User: The target is the reverse transcriptase RNase H-like domain-containing protein from Austropuccinia psidii MF-1.

Target sequence: MNFDRVKALESLRQALTTDPLLLIPYFELPFKLYIDASGDGLGSALHQVQIINDQPVEGPICFISRLIKPTEARYGTSQIECLFLVWALEELNYFLEGCVFELISDFTTVKSLLNMKTPNRYMLRWQIAIQEYRGNITIMNQD

Starting binder: PSPRKKARLLANLAQRVEKVGAPEELLAILRPYTLEELRKKRSGSDAETQALVEEGAAKLRAYLARHPDDPNVPVIREVIREVQ

In silico complex, binder last:
């Protein structure tokens, strides 16, 4: 009986949260940029923490996604992570220009890429591509 | 707020009403302000952007007058206030 009720509650919660409403942004507050690659797709969510009813509430501002192109499927893991980071920044540039944001990702290459002193030619290409955003990025979720 | 920040509010509204399945009339009003369309106009001047925003706000105000019972009225009204 309790097991069946727990499953029913979990199913209801999933239905209620599968299509969350977007928040209206406050541009004086920092954004959070989530980047995730799963399956054959790339996704990103822009979030913000706002005070709603005297409580801090994190919610989405916008979402973007795309499929990996066949030519991109041949890339190594580090190359795909860099490609996706650059793609997300370029797609959300209109939102992020002139704004402070935190980058939240399980991609291991981001901090290494930003701090690499002697990059190879592929890593140098990615460093150049993200150069214009460097002053606006705070990297999070690094151990 | 700057004209570009006002346009970003319209882009947020465009994606929001698309997710909830708004009527085509509302989607059409907001189509020029999607992130994809705004990105194409990235090099536009502040004056051009302000004019684009004012056009969108005017169409949204007219929409509110024609559709006072639309479920999106509260969010549309709030966005209009922020861009005006």
């Amino acid at each position: 009986m309790n097991f069946d009720r727990v499953k029913a509650l979990e199913s209801l919660r999933q239905a209620l949260t599968t299509d969350p409403l977007l928040l209206i942004p406050y541009f004086e507050l920092p954004f959070k940029l989530y980047i995730d690659a799963s399956g054959d797709g790339l996704g990103s969510a822009l979030h913000q923490v706002q005070i709603i009813n005297d409580q801090p509430v994190e919610g989405p501002i916008c979402f973007i996604s795309r499929l990996i192109k066949p030519t991109e499927a041949r890339y190594g893991t580090s190359q795909i992570e860099c490609l996706f980071l650059v793609w997300a920044l370029e797609e959300l540039n209109y939102f992020l220009e002139g704004c402070v944001f935190e980058l939240i990702s399980d991609f291991t290459t981001v901090k290494s890429l930003l701090n690499m002193k002697t990059p190879n030619r592929y890593m140098l290409r990615w460093q150049i591509a993200i150069q214009e955003y460097r002053g606006n990025i705070t990297i999070m979720n690094q151990d | 707020p700057s004209p570009r920040k006002k346009a970003r509010l319209l882009a947020n509204l465009a994606q929001r009403v698309e997710k909830v399945g708004a009527p085509e009339e509302l989607l059409a009003i907001l189509r020029p302000y999607t992130l994809e369309e705004l990105r194409k106009k990235r090099s536009g001047s502040d004056a051009e952007t302000q004019a684009l925003v004012e056009e969108g706000a005017a169409k949204l105000r007219a929409y509110l007058a024609r559709h006072p019972d639309d479920p999106n009225v509260p969010v549309i009204r709030e966005v209009i206030r922020e861009v005006q």

All structures and binding effects here are computed predictions, not experimental measurements. What happens on mutating binder Thr49 to His?

Advisor: Predicted binding is stronger, and this mutant becomes the baseline. The starting binder has no reliable placement on the target, whereas His49, in helix 4, rests against target Tyr94 and hydrogen bonds to it. A ring that can do both probably helps anchor the binder.

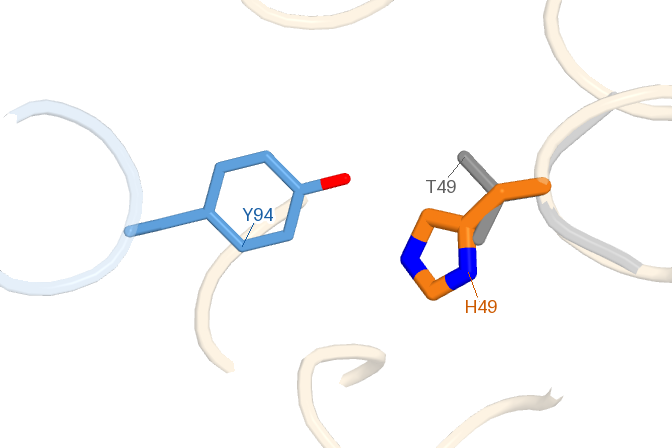
Thr49 to His near target Tyr94, with the old binder laid onto the new pose, the old side chain gray, the new one orange and the target blue. The close-ups each come from a single predicted structure, whose polar contacts are dashed; the text counts only contacts that most of the models share.

User: What about Arg39 to Leu, in helix 3?

Advisor: Predicted binding is about the same, so Arg39 stays. Leucine gives up the salt bridge to target Glu91 but still packs there and also reaches Tyr94, which may offset the loss.

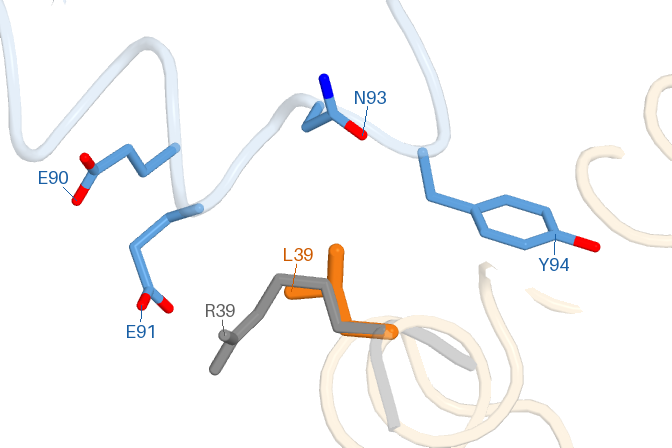
Arg39 to Leu, with target Glu91 and Tyr94.

User: And Arg42 to Asn, in a loop?

Advisor: The score is essentially level, and the baseline stands. Arginine hydrogen bonds to target Asn93 and lies against Asn93 and Tyr94. The shorter asparagine keeps only the Tyr94 contact, suggesting that the Asn93 interactions are dispensable here.

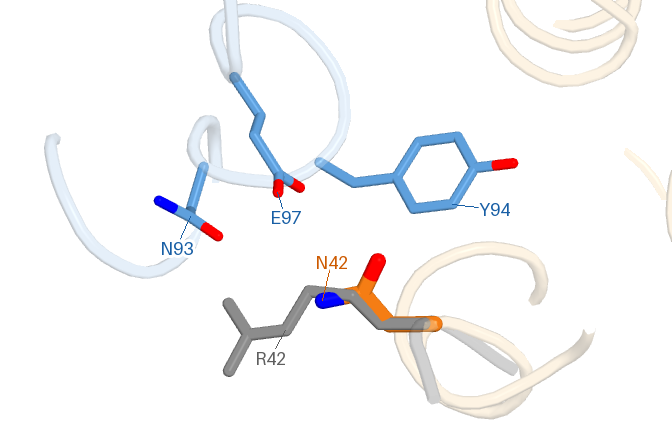
Arg42 to Asn, with target Asn93 and Tyr94.

User: How does Gln15 to Ser fare?

Advisor: It is a predicted loss. From helix 1, glutamine contacts target Leu22 and Cys62 and hydrogen bonds to the backbone of Phe63. With serine, the binder's placement becomes uncertain, perhaps because the side chain is too short to reach that strand.

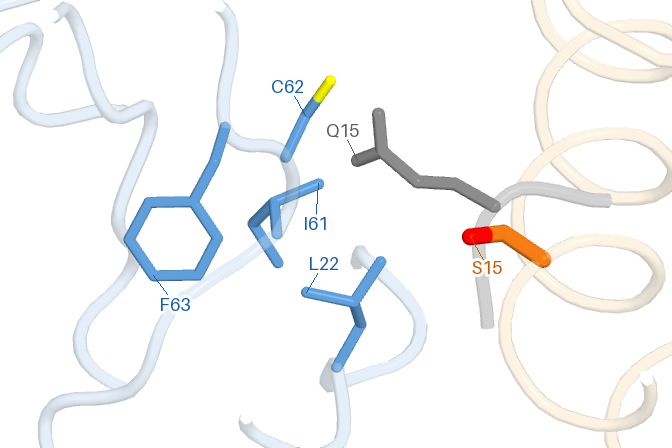
Gln15 to Ser, with target Leu22, Cys62 and Phe63.

User: What does Pro74 to Phe do?

Advisor: This mutant is inferior by the score. Pro74, in helix 5, has no consistent target contact, yet with phenylalanine no dependable binding arrangement emerges. The contacts do not explain why.

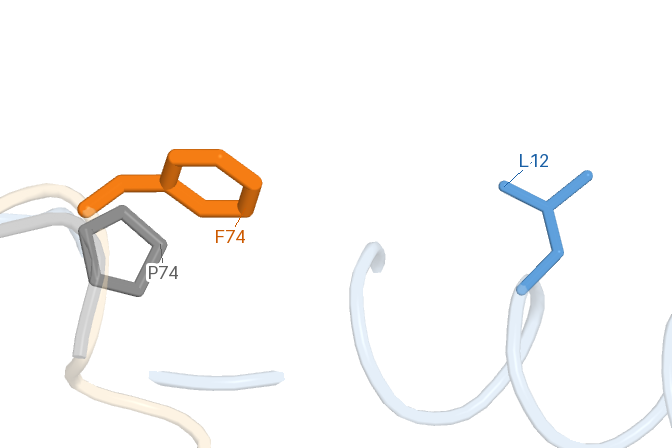
Pro74 to Phe, with target Leu12.

User: And Lys19 to Arg, in helix 1?

Advisor: That brings a predicted gain, and Arg19 joins His49 in the baseline. Lysine packs against target Leu22 alone, while arginine also reaches Phe63. Its broad, flat guanidinium group may cover this hydrophobic patch better while keeping the positive charge. Elsewhere, binder Val75 gains contact with target Ile24.

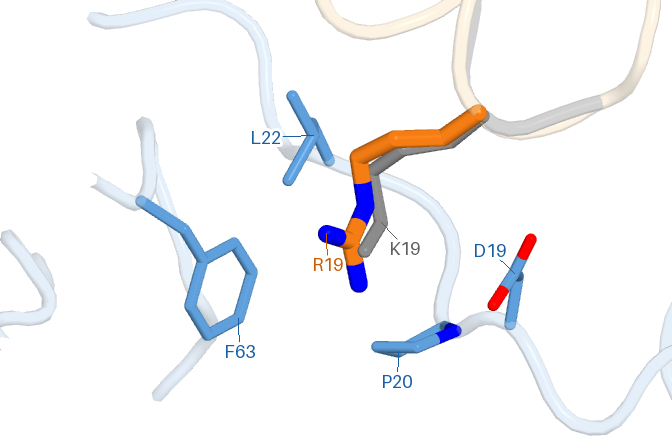
Lys19 to Arg near target Leu22 and Phe63, with the old binder laid onto the new pose.

User: What comes of Asp69 to Ile?

Advisor: Predicted binding is weaker. Neither residue holds a steady contact with the target from this loop, so the interface offers no explanation. Aspartate may simply suit the binder's loop better than a branched hydrophobic residue does.

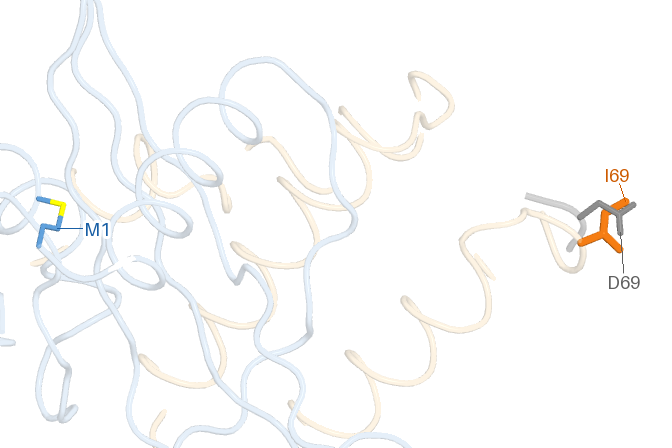
Asp69 to Ile, with target Met1.

User: How about Val20 to Ala?

Advisor: There is no appreciable predicted change, and valine is retained. This helix 1 residue only grazes target Leu21, and alanine makes no lasting contact. Binder Arg42 also loses a salt bridge to target Glu132, apparently at little cost.

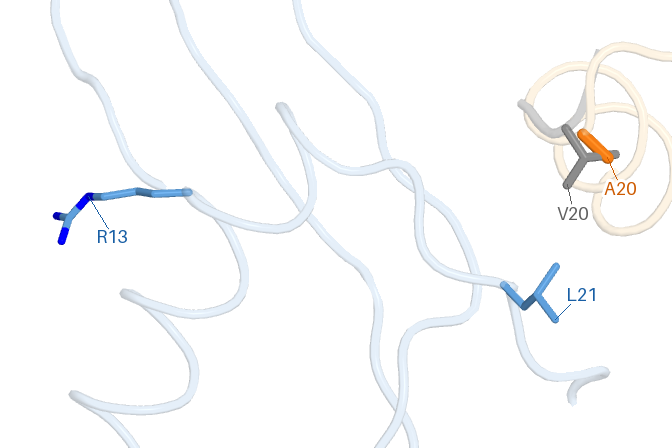
Val20 to Ala, with target Arg13 and Leu21.

User: And Leu9 to Met, in the same helix?

Advisor: The result is a predicted loss. Leucine sits against target Pro25 and Phe27, while methionine keeps Phe27 and trades Pro25 for Ile24. Both are hydrophobic, so leucine's branched, less flexible shape may be what suits this target loop.

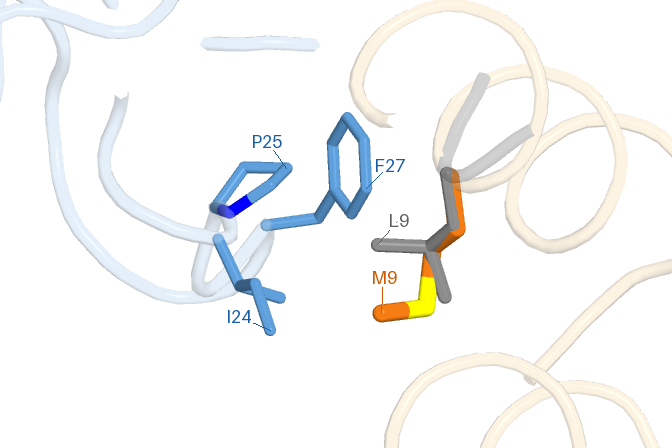
Leu9 to Met, with target Ile24, Pro25 and Phe27.

User: What happens with Leu35 to Phe, in helix 3?

Advisor: By the score, it is inferior. Leucine touches target Leu92, and phenylalanine adds Cys62 and Phe95, while binder Arg19 gains a hydrogen bond to the backbone of target Ala15. These additions do not account for the result, though the ring might crowd the site. More contact need not mean a better fit.

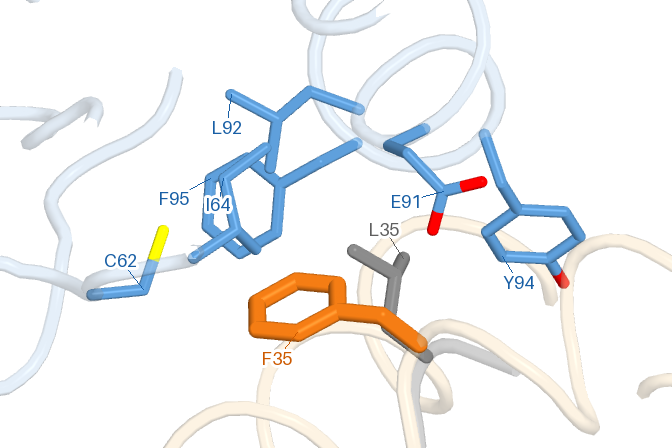
Leu35 to Phe, with target Cys62, Leu92 and Phe95.

User: What about Arg19 to Trp?

Advisor: Predicted binding is far weaker. Arginine lies across target Leu22 and Phe63, but with tryptophan the binder cannot be placed reliably. The rigid bulk, the missing charge or both could be responsible.

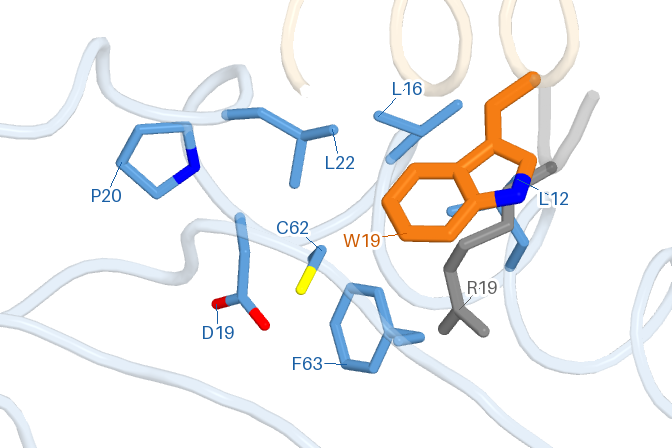
Arg19 to Trp, with target Asp19, Leu22 and Phe63.

User: How does Arg16 to Lys compare?

Advisor: It comes out as a predicted loss. From helix 1, both residues pack against target Leu22 and hydrogen bond to its backbone, but lysine drops the Leu21 contact. Binder Leu35 also parts from target Leu92, and binder Arg42 stops packing against target Tyr94. Positive charge alone seems insufficient at this position.

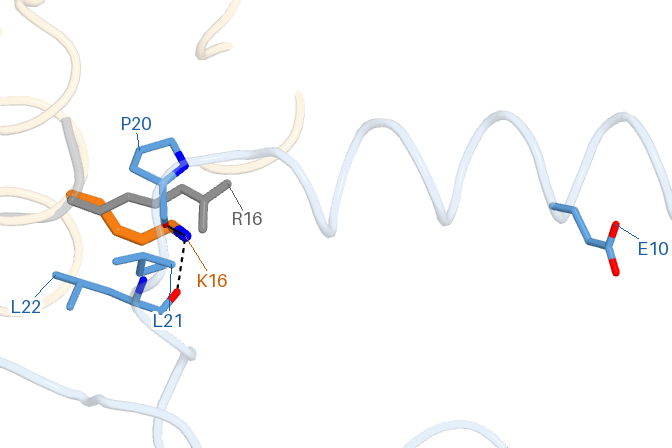
Arg16 to Lys, with target Leu21 and Leu22.

User: And Val75 to Leu, in helix 5?

Advisor: The predicted loss is large. Valine rests on target Ile24, whereas leucine finds no steady partner despite being longer. That suggests a need for valine's compact shape, although the lost contact may not explain so big an effect.

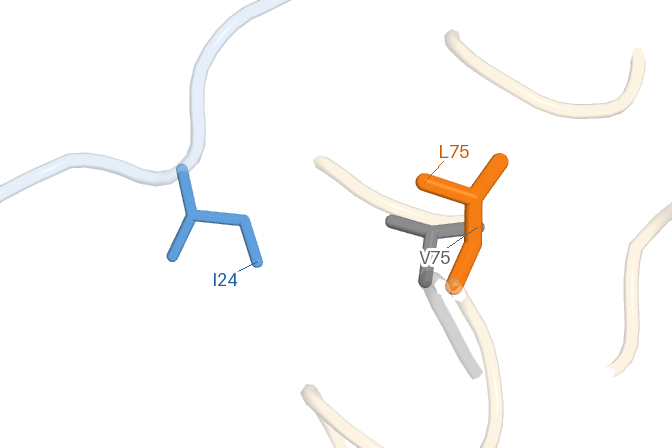
Val75 to Leu, with target Ile24.

User: What does Arg19 to His give?

Advisor: A mutant that is far inferior by the score. Histidine merely brushes target Thr18 and Asp19, giving up the packing on Leu22 and Phe63. Other binder residues lose interactions too: Arg16 its packing on target Leu22, Leu35 its contact with Leu92, and Arg42 its salt bridge to Glu97. The shorter, mostly neutral side chain may let the whole binder shift.

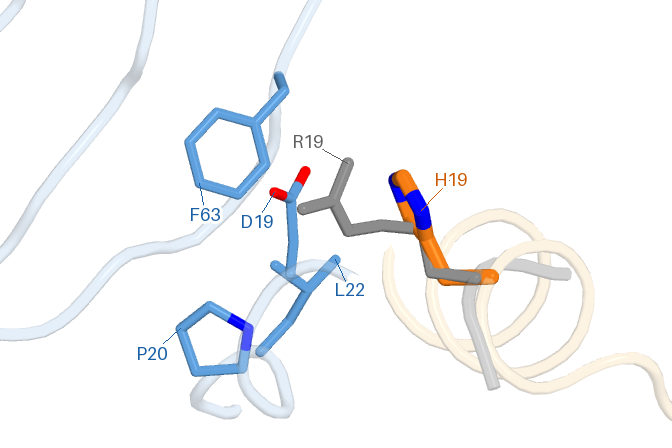
Arg19 to His, with target Asp19, Leu22 and Phe63.

User: How about Gln15 to Glu?

Advisor: Binding is predicted to be weaker. Glutamate keeps the contacts with target Leu22 and Cys62 and a hydrogen bond to the Phe63 backbone, but no longer packs against Phe63. Its shape resembles glutamine's, so the cost may come from placing a charge against a largely nonpolar surface.

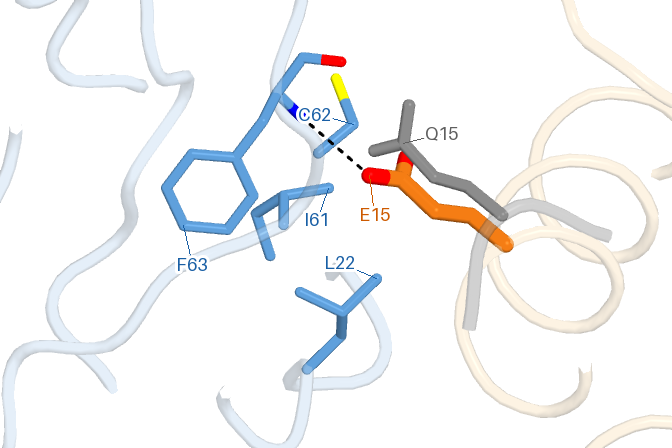
Gln15 to Glu, with target Leu22, Cys62 and Phe63.

User: And Arg39 to Lys?

Advisor: The prediction hardly moves, so arginine remains. Lysine preserves the packing and salt bridge with target Glu91 and loses the hydrogen bond to its backbone. Together with the leucine mutant, this points to a tolerant position.

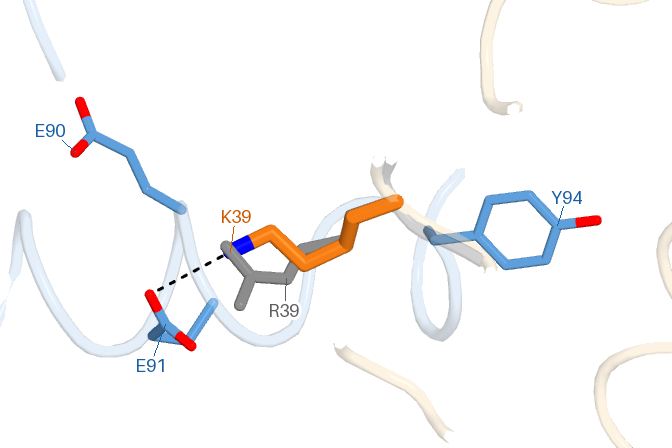
Arg39 to Lys, with target Glu90, Glu91 and Tyr94.

User: What is the effect of Gln15 to Met?

Advisor: It causes a large predicted loss. Glutamine's hold on target Leu22, Cys62 and Phe63 gives way to an uncertain pose. Methionine has similar reach but lacks the amide that bonds to the Phe63 backbone. Taken with serine and glutamate, this suggests the site needs length, hydrogen bonding and neutrality together.

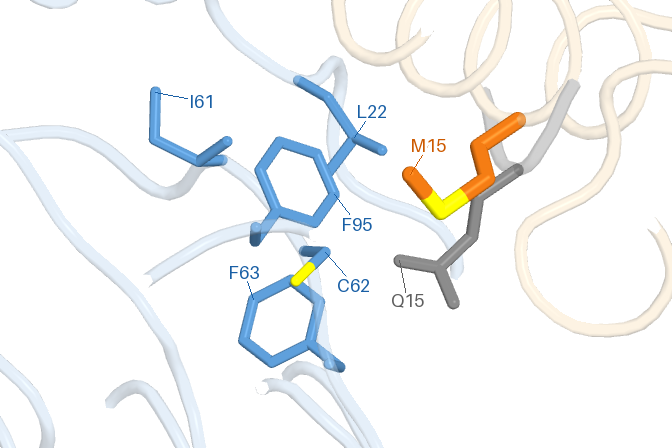
Gln15 to Met, with target Leu22, Cys62 and Phe63.

User: And Arg19 to Glu?

Advisor: Predicted binding is much weaker. Glutamate loses the packing on target Leu22 and Phe63 and forms nothing stable in its place, possibly because target Asp19 repels it. Across the residues tried here, a long, positive side chain appears to fit best.

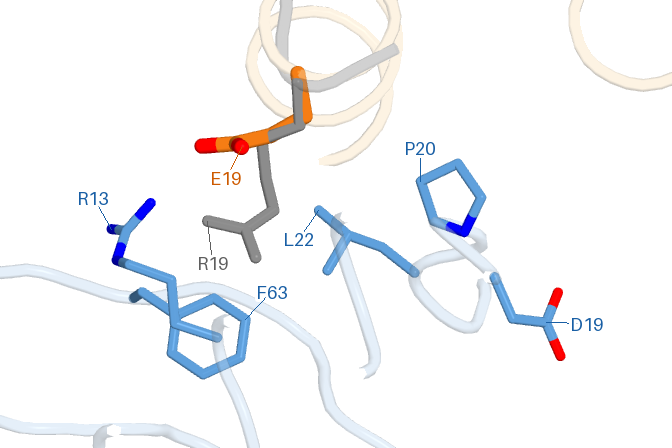
Arg19 to Glu, with target Asp19, Leu22 and Phe63.

User: What about Arg8 to Ala, in helix 1?

Advisor: This gives a large predicted gain and becomes the baseline. Arginine packs against target Phe27, Tyr94 and Phe95 and hydrogen bonds to the backbones of Tyr94, Phe95 and Glu97. Alanine keeps those aromatic contacts, and binder Lys5 takes over the backbone bonds. A methyl group may let the helix settle more snugly among the rings while lysine serves the polar groups. The gain comes even though binder Leu35 and Arg39 lose their packing on target Leu92 and Glu91, respectively, and binder Arg42 loses its salt bridge to target Glu97.

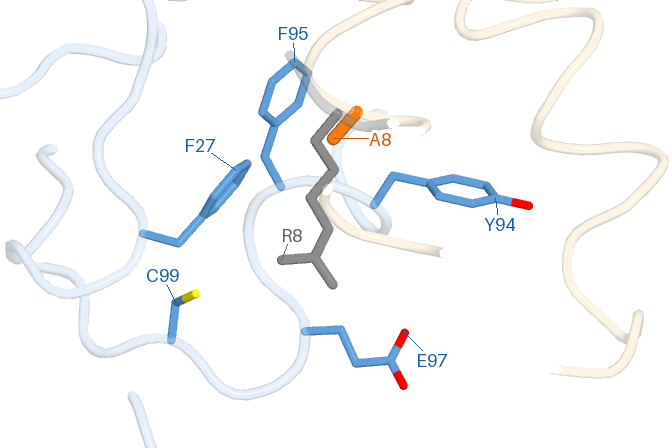
Arg8 to Ala, with target Phe27, Tyr94, Phe95 and Glu97.

User: Which design is best overall?

Advisor: The one combining Thr49 to His, Lys19 to Arg and Arg8 to Ala. Its predicted binding is far stronger than the starting binder's, and its interface is modelled with confidence.

Its sequence: PSPRKKAALLANLAQRVERVGAPEELLAILRPYTLEELRKKRSGSDAEHQALVEEGAAKLRAYLARHPDDPNVPVIREVIREVQ

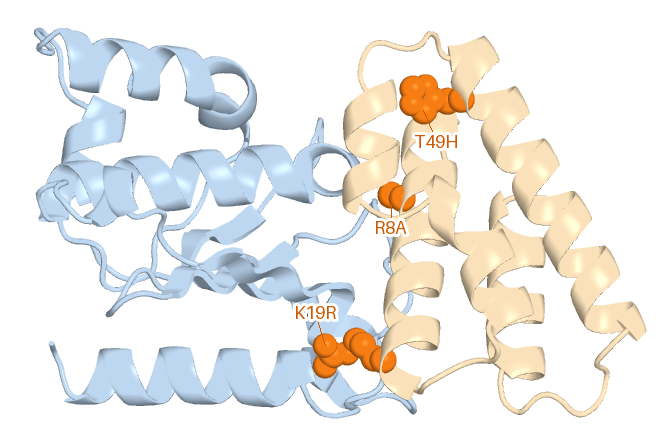
The whole final complex, with the target pale blue, the binder pale orange and the side chains that differ from the start as orange spheres.

User: So what does this target want from a binder?

Advisor: The predictions favor an interface carried by binder helix 1. Small Ala8 fits against target Phe27, Tyr94 and Phe95, with Lys5 bonding to the nearby backbone and branched Leu9 covering target Pro25 and Phe27. Neutral amides reach the target's main chain, Asn12 at Leu23 and Ile61, and Gln15 at Phe63. Arginine is preferred over lysine at binder positions 16 and 19, around target Leu22.

Beyond that helix, the predictions favor His49, which packs and hydrogen bonds at target Tyr94 alongside binder Leu38 and Arg42, and compact Val75 against target Ile24. Binder positions 20, 39 and 42 tolerate the substitutions tried.

They disfavor arginine at binder position 8, a short, charged or nonpolar replacement for Gln15, aromatic or acidic residues at 19, and longer or bulkier hydrophobic residues at 9, 35 and 75. They also favor keeping Asp69 and Pro74, although neither steadily touches the target.